The surface this nanobody covers is made of helices and a short connecting loop, with greasy side chains set among polar and charged ones. It belongs to a DUF1488 family protein from Noviherbaspirillum.

Target sequence: MGKIVLEPGLTEQGVRFSVEVDAVERECLILKSALAHLCKLQGFTMDFMNTYRACEARIHSVARRLAAAGNQDTPLVLSTACFN

Starting nanobody: QVQLAESGGGLVQAGGSLRLSCAASGRTSSLVTMGWFRQAPGKERDFVAGILLKYGPTYYADSVKGRFTITRDNYKNTLYLQMDSLKPEDTAVYYCKGIYIREDNGELSLVWGQGTLVTVSS

Structure prediction before any mutation:
């Protein structure tokens, strides 16, 4: 198998996931602090994975924009500052 | 972008049942989460029940678990709250809330309905 499909997964630091940018898969990490920030909009408590799932489209959009702006870190880290 | 309208509130005796409806209109495909909140006189608006629309997980405040059920009819873009075994302490204005992705900037935003009054008499 030449392809690996990464499912989003919880780690000690946050949720690890991937996005495709210009036919290249980029490994990303959204920090627990950023997920907690996003969770406040929901108005009720969700675990980190369900917060990621609720906000997945927004999180992916931010990751793609960071990658397009030239961020080459591995993993591409999304902090609370990315979500204002 | 998204509008919400609640209905189904009214007066009911303790132990009775009601079903609330929240009709969503506009850019409903942009909704990611919906839920019910309630506000009793003199109190803050408290969470009752919520649902992640794409994935389906539901969430309940401890005070309503086992008595209330949140469901959604995707064809009608309508959220329901089935309330059974009602108690006088469930008396409140019930609000529907939605979280959606704005088309213009991709940000998450919230929307509230106008509320529907539920009165549970002893």
């Amino acid at each position: 198998m030449g392809k690996i499909v990464l499912e989003p997964g919880l780690t000690e630091q946050g949720v690890r996931f991937s996005v495709e940018v210009d036919a290249v898969e980029r490994e990303c990490l959204i920090l627990k602090s950023a997920l907690a920030h996003l969770c406040k909009l929901q108005g009720f408590t969700m675990d980190f994975m369900n917060t990621y799932r609720a906000c997945e489209a927004r999180i992916h959009s931010v990751a793609r924009r960071l990658a397009a702006a030239g961020n080459q870190d591995t993993p591409l880290v999304l902090s609370t500052a990315c979500f204002n | 972008q998204v509008q919400l309208a609640e209905s189904g509130g009214g007066l009911v005796q303790a132990g009775g049942s009601l079903r609330l409806s929240c009709a969503a209109s506009g850019r409903t495909s942009s909704l990611v989460t919906m839920g019910w909140f309630r506000q009793a006189p003199g109190k803050e608006r408290d969470f009752v029940a919520g649902i992640l629309l794409k994935y389906g997980p539901t969430y309940y405040a401890d005070s309503v678990k086992g008595r209330f059920t949140i469901t959604r009819d995707n064809y009608k873009n309508t959220l329901y709250l089935q309330m059974d075994s009602l108690k006088p302490e469930d008396t409140a204005v019930y609000y529907c809330k939605g979280i959606y992705i704005r088309e213009d900037n991709g940000e998450l935003s919230l929307v509230w309905g106008q509320g529907t009054l539920v009165t549970v008499s002893s």

Every structure here is predicted, and every change in binding is computed rather than measured. Residues are numbered sequentially along each chain, not by an antibody scheme.

At the start, the binder's CDR3 lies against target Leu41, Gln42, Cys55 and Arg58, while CDR2 reaches from target Phe44 to Glu56. Mutations are always in the binder, and each mutant is built from and compared with the best design so far, called the reference.

Problem: What's the likely effect of I99V with G106Y?

Solution: Likely a large gain in binding, and this mutant becomes the reference. The smaller Val99 keeps target Gln42 but lets go of Leu41. Tyr106 trades glycine's backbone hydrogen bond to target Arg58 for contact with Ser61. Binder Ile101 and Leu110 also settle against target Ala57 and Leu41, respectively, suggesting that CDR3 fits better as a whole.

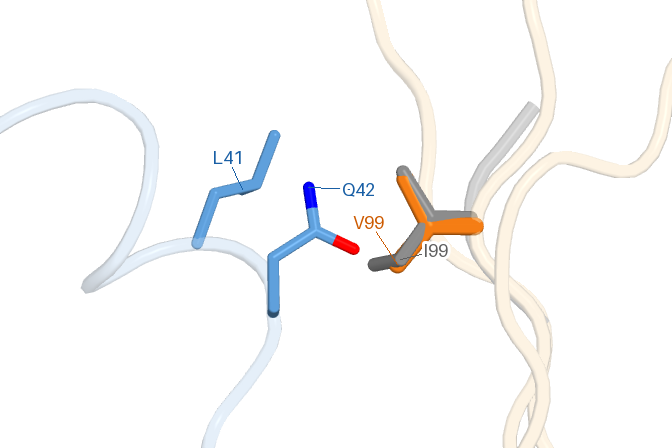
I99V beside target Leu41 and Gln42, with the old side chain gray, the new one orange and target residues blue. In every panel, a dashed line is a polar contact in that particular model; the text counts only contacts that most of the models share.

Problem: Does the mutant with Y59R and N105S bind better than the reference?

Solution: No, it is predicted to be a far poorer binder, with no reliable placement on the target. Binder Tyr59 normally rests against target Phe44 and Met46 and hydrogen-bonds to Asn50, while binder Asn105 only grazes the surface. Losing the tyrosine is the likelier cause.

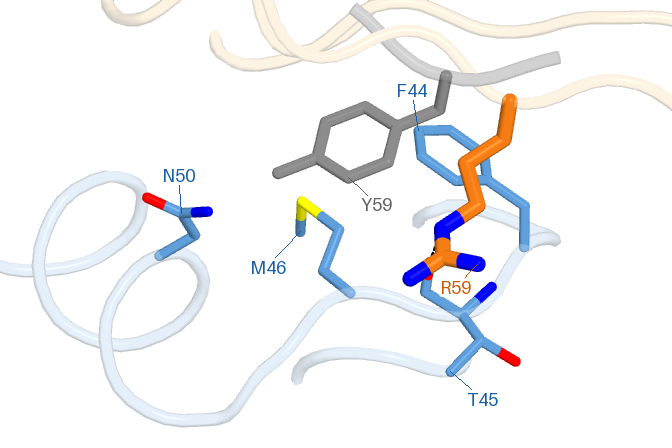
Y59R with target Phe44, Met46 and Asn50.

Problem: Do V32L and Y106G strengthen binding?

Solution: No, predicted binding gets weaker. Gly106 recovers its backbone hydrogen bond to target Arg58 but gives up Ser61, and binder Ile101 and Leu108 lose target Ala57 and Cys55, respectively. Leu32 hardly reaches the target, so the loss probably comes from looser CDR3 packing.

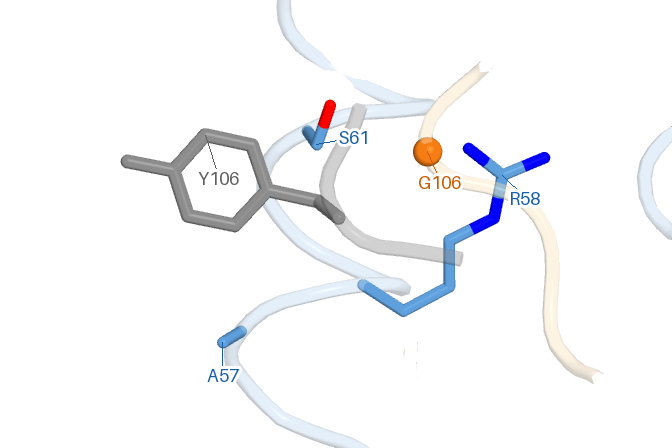
Y106G with target Ala57, Arg58 and Ser61.

Problem: Are G50Y, Y55S, Y59W and N105K together harmful or helpful to the complex?

Solution: Very harmful, in a prediction that yields no dependable pose. Serine removes the ring that lay against target Arg53, while Tyr50 and Trp59 both add bulk near target Phe44. Crowding is plausible, but the mutations can't be judged separately.

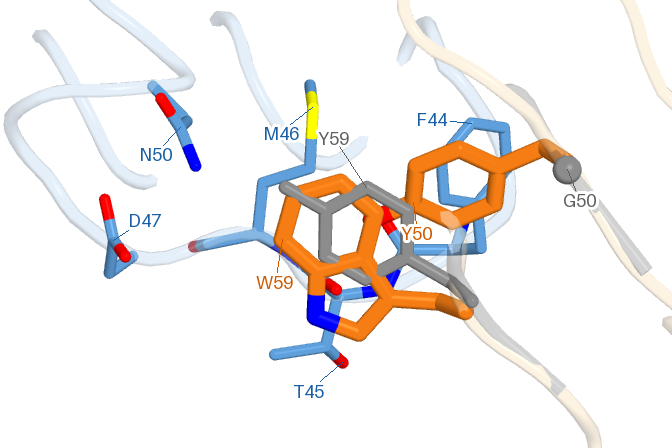
Y59W and G50Y laid onto the earlier design's pose, near target Phe44, Met46 and Asn50.

Problem: How do G50V, L52S, Y59M and L110Y alter the interaction?

Solution: The modelled interaction is greatly diminished, and the binder's position becomes uncertain. Ser52 shortens a side chain that met target Asn50 and Ala54, and Met59 lacks the hydroxyl that bonded to Asn50. Extra bulk near target Phe44 and Leu41 may contribute too.

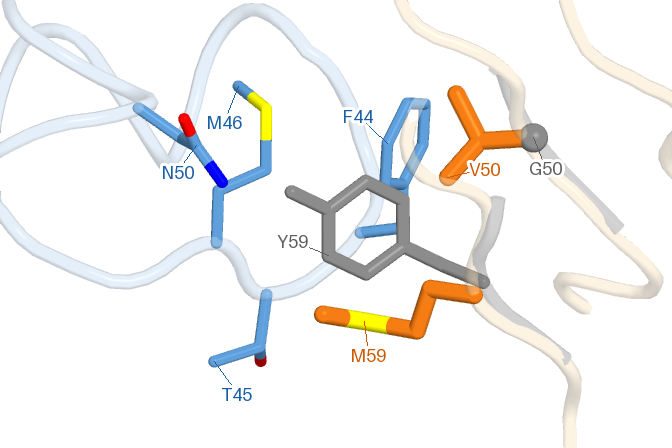
Y59M and G50V overlaid on the earlier pose, near target Phe44, Met46 and Asn50.

Problem: How do P57V, Y59R, Y106F and L108Y affect the favorability of binding?

Solution: Computed favorability drops sharply. Val57 and Phe106 both gain contacts, and Arg59 forms a salt bridge with target Asp47, but it loses Met46 and Asn50. Tyr108 hydrogen-bonds to the backbone of target Ala54 while leaving Leu41. The new polar links apparently fail to repay the lost hydrophobic packing.

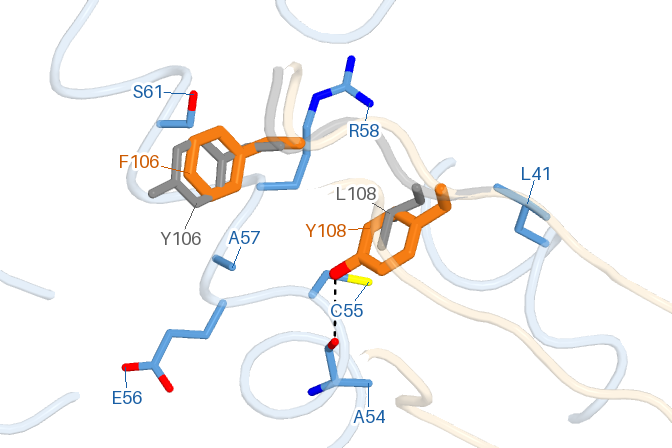
L108Y and Y106F with target Leu41, Ala54, Arg58 and Ser61.

Problem: What should we expect from Y59R with E107G?

Solution: Likely a large loss in binding, and no trustworthy pose emerges. Binder Glu107 only brushes target Arg58 in the reference, so suspicion again falls on replacing the ring beside target Phe44 and Met46 with a flexible, charged chain.

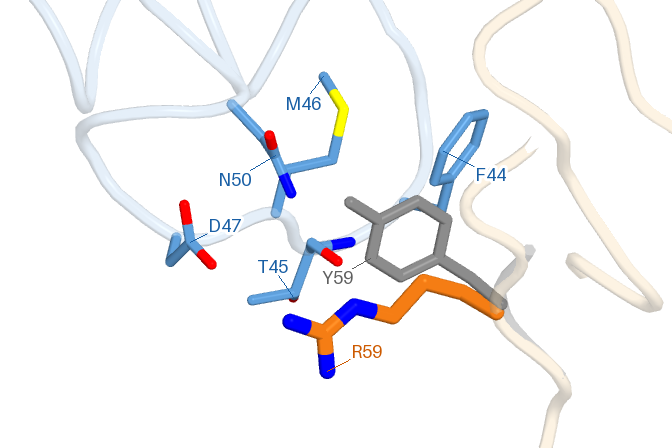
Y59R placed on the earlier pose, beside target Phe44, Met46 and Asp47.

Problem: Do L52I, I101L, E107A and L110I make a better binder?

Solution: Yes, the prediction is better, and this mutant is the new reference. Ile52 keeps target Asn50 and Ala54 and adds Met46. Leu101 shifts from target Ala57 to Arg58, which also gains a hydrogen bond to the backbone of binder Asn105. Ile110 stays on target Leu41, and Ala107 remains peripheral. Rebranching the greasy side chains may refine the fit, though no single mutation can take the credit.

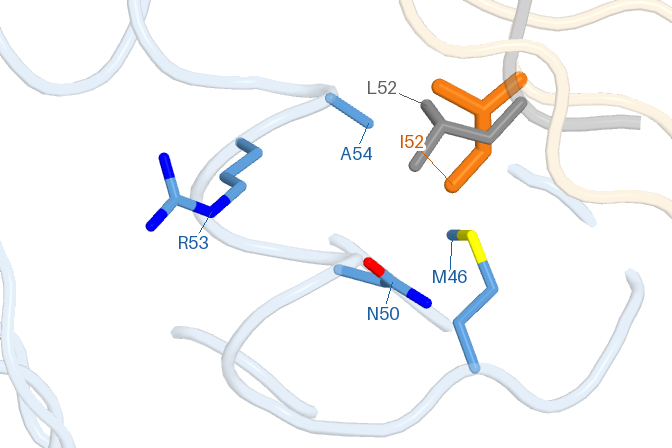
L52I with target Met46, Asn50 and Ala54.

Problem: Do Y55F and Y106M tighten the hold on the target?

Solution: Yes, modelled binding strengthens, and both mutations join the reference. Without the hydroxyl, binder Phe55 still lies against target Arg53 and also meets Asn50. Met106 touches target Ala57 and Ser61, just as tyrosine did. Its flexible chain may fit them more comfortably, but the contacts alone don't show that.

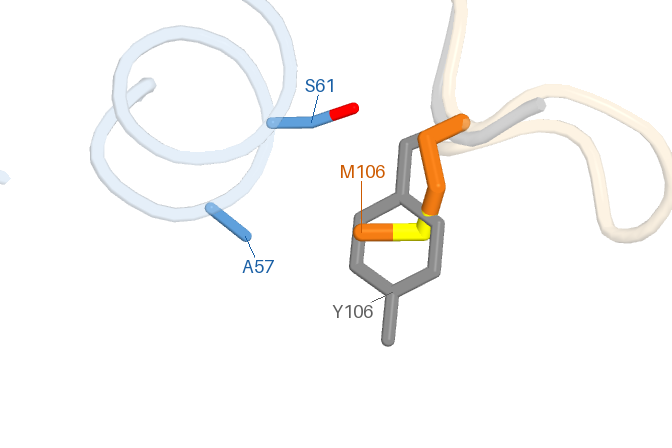
Y106M with target Ala57 and Ser61.

Problem: Does pairing T33I with I110L help or harm the complex?

Solution: It is predicted to do great harm, leaving no convincing binding arrangement. Leu110 served in earlier references, which points toward T33I. Binder Thr33 touches target Phe44 and hydrogen-bonds to Gln42, and the bulkier isoleucine has no hydroxyl to offer.

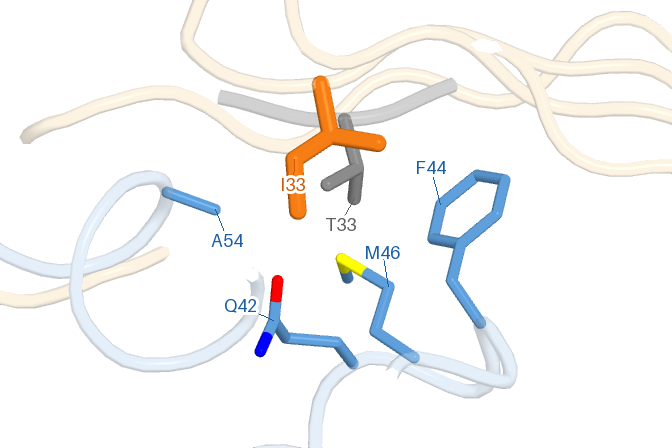
T33I with target Gln42 and Phe44.

Problem: What do L108F and I110D do to the interaction?

Solution: The computed interaction is much diminished. Phe108 reaches target Leu38 in place of Leu41, Asp110 makes no lasting contact, and binder Val99, which touches Leu41 in this reference, loses it too. Binder Met106 shifts from target Ala57 to Arg65. Uncovering the hydrophobic Leu41 is a likely cost.

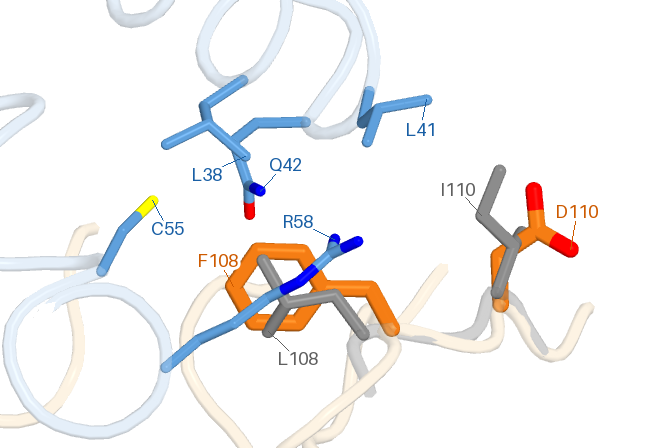
L108F and I110D with target Leu38, Leu41, Cys55 and Arg58.

Problem: Does binding become more or less favorable with V99I and L108R?

Solution: Far less favorable, by prediction, and the binder finds no settled position. Ile99 was accommodated in the starting design, so Arg108 is the stronger suspect. It brings a positive charge to where leucine nestled among target Leu41, Cys55 and the likewise positive Arg58.

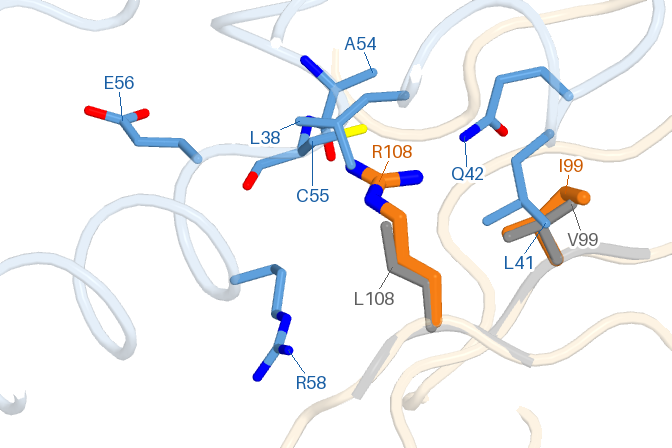
L108R and V99I laid onto the earlier pose, near target Leu41, Gln42, Cys55 and Arg58.

Problem: What's the likely result of F55Q with Y59E?

Solution: Likely a large loss in binding. Gln55 leaves target Asn50 and only skims Arg53. Glu59 keeps target Phe44 but loses Met46 and the hydrogen bond to Asn50. These polar chains seem unable to replace the broad faces of the rings.

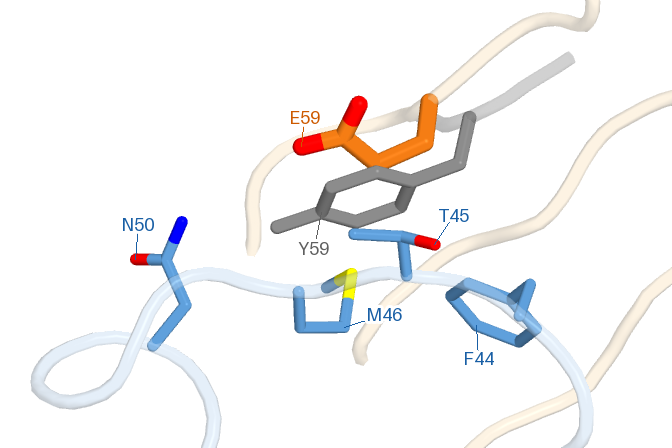
Y59E with target Phe44, Met46 and Asn50.

Problem: Is the version with F55Y and M106I a better binder than the reference?

Solution: No, it is predicted to be much poorer. Tyr55 exchanges contact with target Asn50 for a hydrogen bond to Glu56. Ile106 leaves target Ala57 and Ser61 for Arg65 and a backbone hydrogen bond to Arg58, while binder Leu108 loses target Cys55. Earlier references carried Tyr55, so the branched isoleucine may be unsettling CDR3.

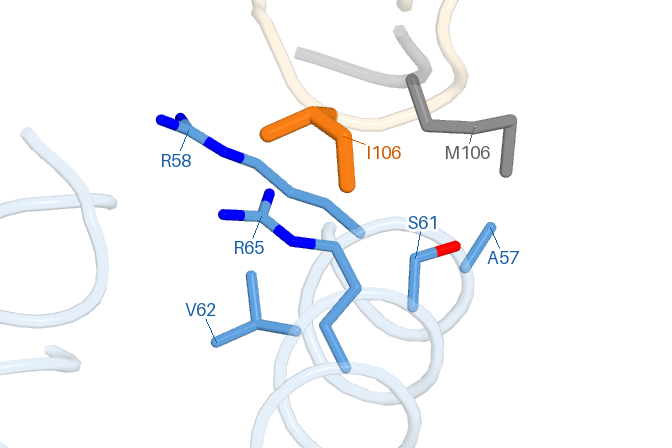
M106I with target Ala57, Arg58, Ser61 and Arg65.

Problem: Does combining F55V and K97S strengthen binding?

Solution: No, binding is expected to weaken. Val55 retains only target Arg53. Ser97 appears too short to keep lysine's hydrogen bonds to the backbone of target Leu41 and Gln42. Binder Val99 and Ile110 also slip off Leu41, and binder Val32 off target Ala54, suggesting a wider loosening.

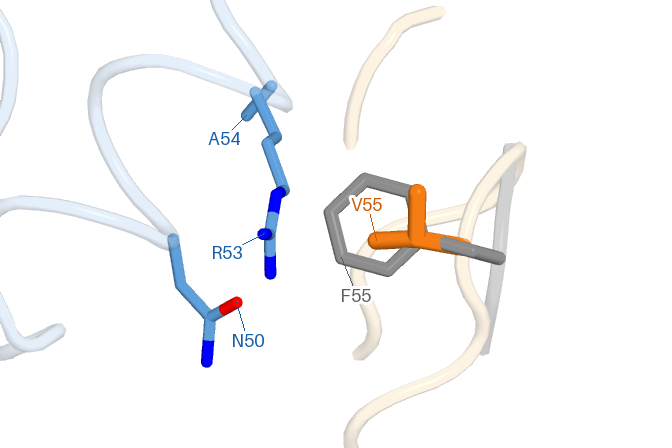
F55V with target Asn50, Arg53 and Ala54.

Problem: Is F55V with L101Y helpful or harmful?

Solution: Harmful to the modelled complex. Tyr101 keeps target Arg58 and adds hydrogen bonds to the backbone of Ala54 and Ala57, but Val55 loses target Asn50 and scarcely reaches Arg53. The missing ring may outweigh the new bonds, although Tyr101 could carry a cost of its own.

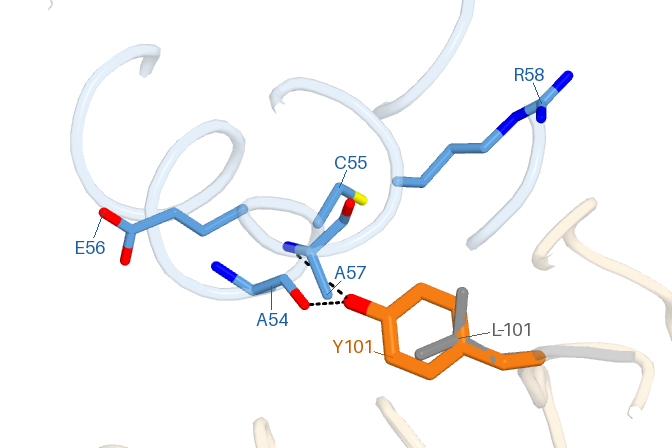
L101Y with target Ala54, Ala57 and Arg58.

Problem: How does the interaction change with G50S and N105M?

Solution: The predicted interaction is greatly diminished. Ser50 now presses on target Phe44, and Met105 makes a backbone hydrogen bond to target Ser61. Binder Met106 leaves target Ala57 and picks up Arg58 and Arg65. The added contacts don't explain the loss, though the shift at 106 resembles that in other weakened mutants.

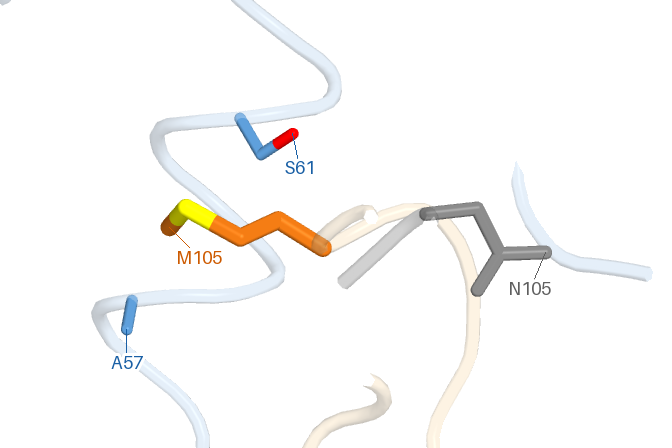
N105M with target Ala57 and Ser61.

Problem: What happens to the favorability of binding with L101Q and L108K?

Solution: It falls steeply in the calculation, with no credible pose. Both binder leucines lay against target Arg58, and Leu108 also met target Leu41 and Cys55. Polar replacements probably spoil that packing, and lysine may be repelled by the arginine.

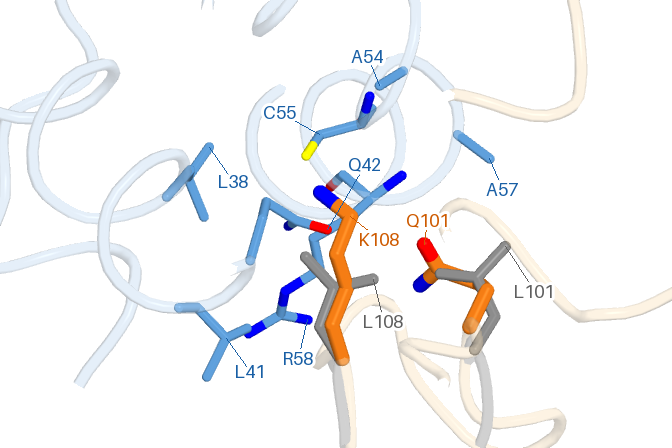
L108K and L101Q overlaid on the earlier pose, near target Leu41, Cys55 and Arg58.

The best design overall is the reference established by Y55F and Y106M. Relative to the start it carries L52I, Y55F, I99V, I101L, G106M, E107A and L110I. It is predicted to bind far better, through a confidently modelled interface.

Final nanobody: QVQLAESGGGLVQAGGSLRLSCAASGRTSSLVTMGWFRQAPGKERDFVAGIILKFGPTYYADSVKGRFTITRDNYKNTLYLQMDSLKPEDTAVYYCKGVYLREDNMALSIVWGQGTLVTVSS

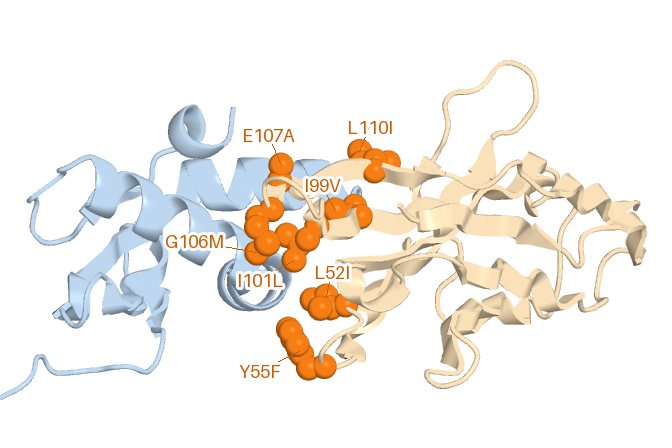
The whole final complex, with the target pale blue, the binder pale orange and side chains that differ from the start as orange spheres.

So what does this target want? Around its Phe44, Met46 and Asn50, the predictions favor binder Tyr59, with a ring for packing and a hydroxyl for hydrogen bonding. Every mutant that replaces it fares far worse, though always alongside other mutations. Binder Ile52 and an aromatic ring at 55 extend that cover to target Ala54 and Arg53, while framework Phe37 and Phe47 rest on the target's loop.

Along the helices, the predictions favor nonpolar CDR3 side chains: Val99, Leu108 and Ile110 around target Leu41, Leu101 against target Arg58, and Met106 across target Ala57 and Ser61. They also favor keeping binder Thr33 and Lys97 as hydrogen-bonding partners around target Gln42.

The changes to avoid, inferred from mutations made in combination, are charges at binder positions 59, 108 and 110, larger rings at 108, anything bigger than glycine at 50, and losing the ring at 55. In these models, a new hydrogen bond or salt bridge is usually a poor trade for established packing.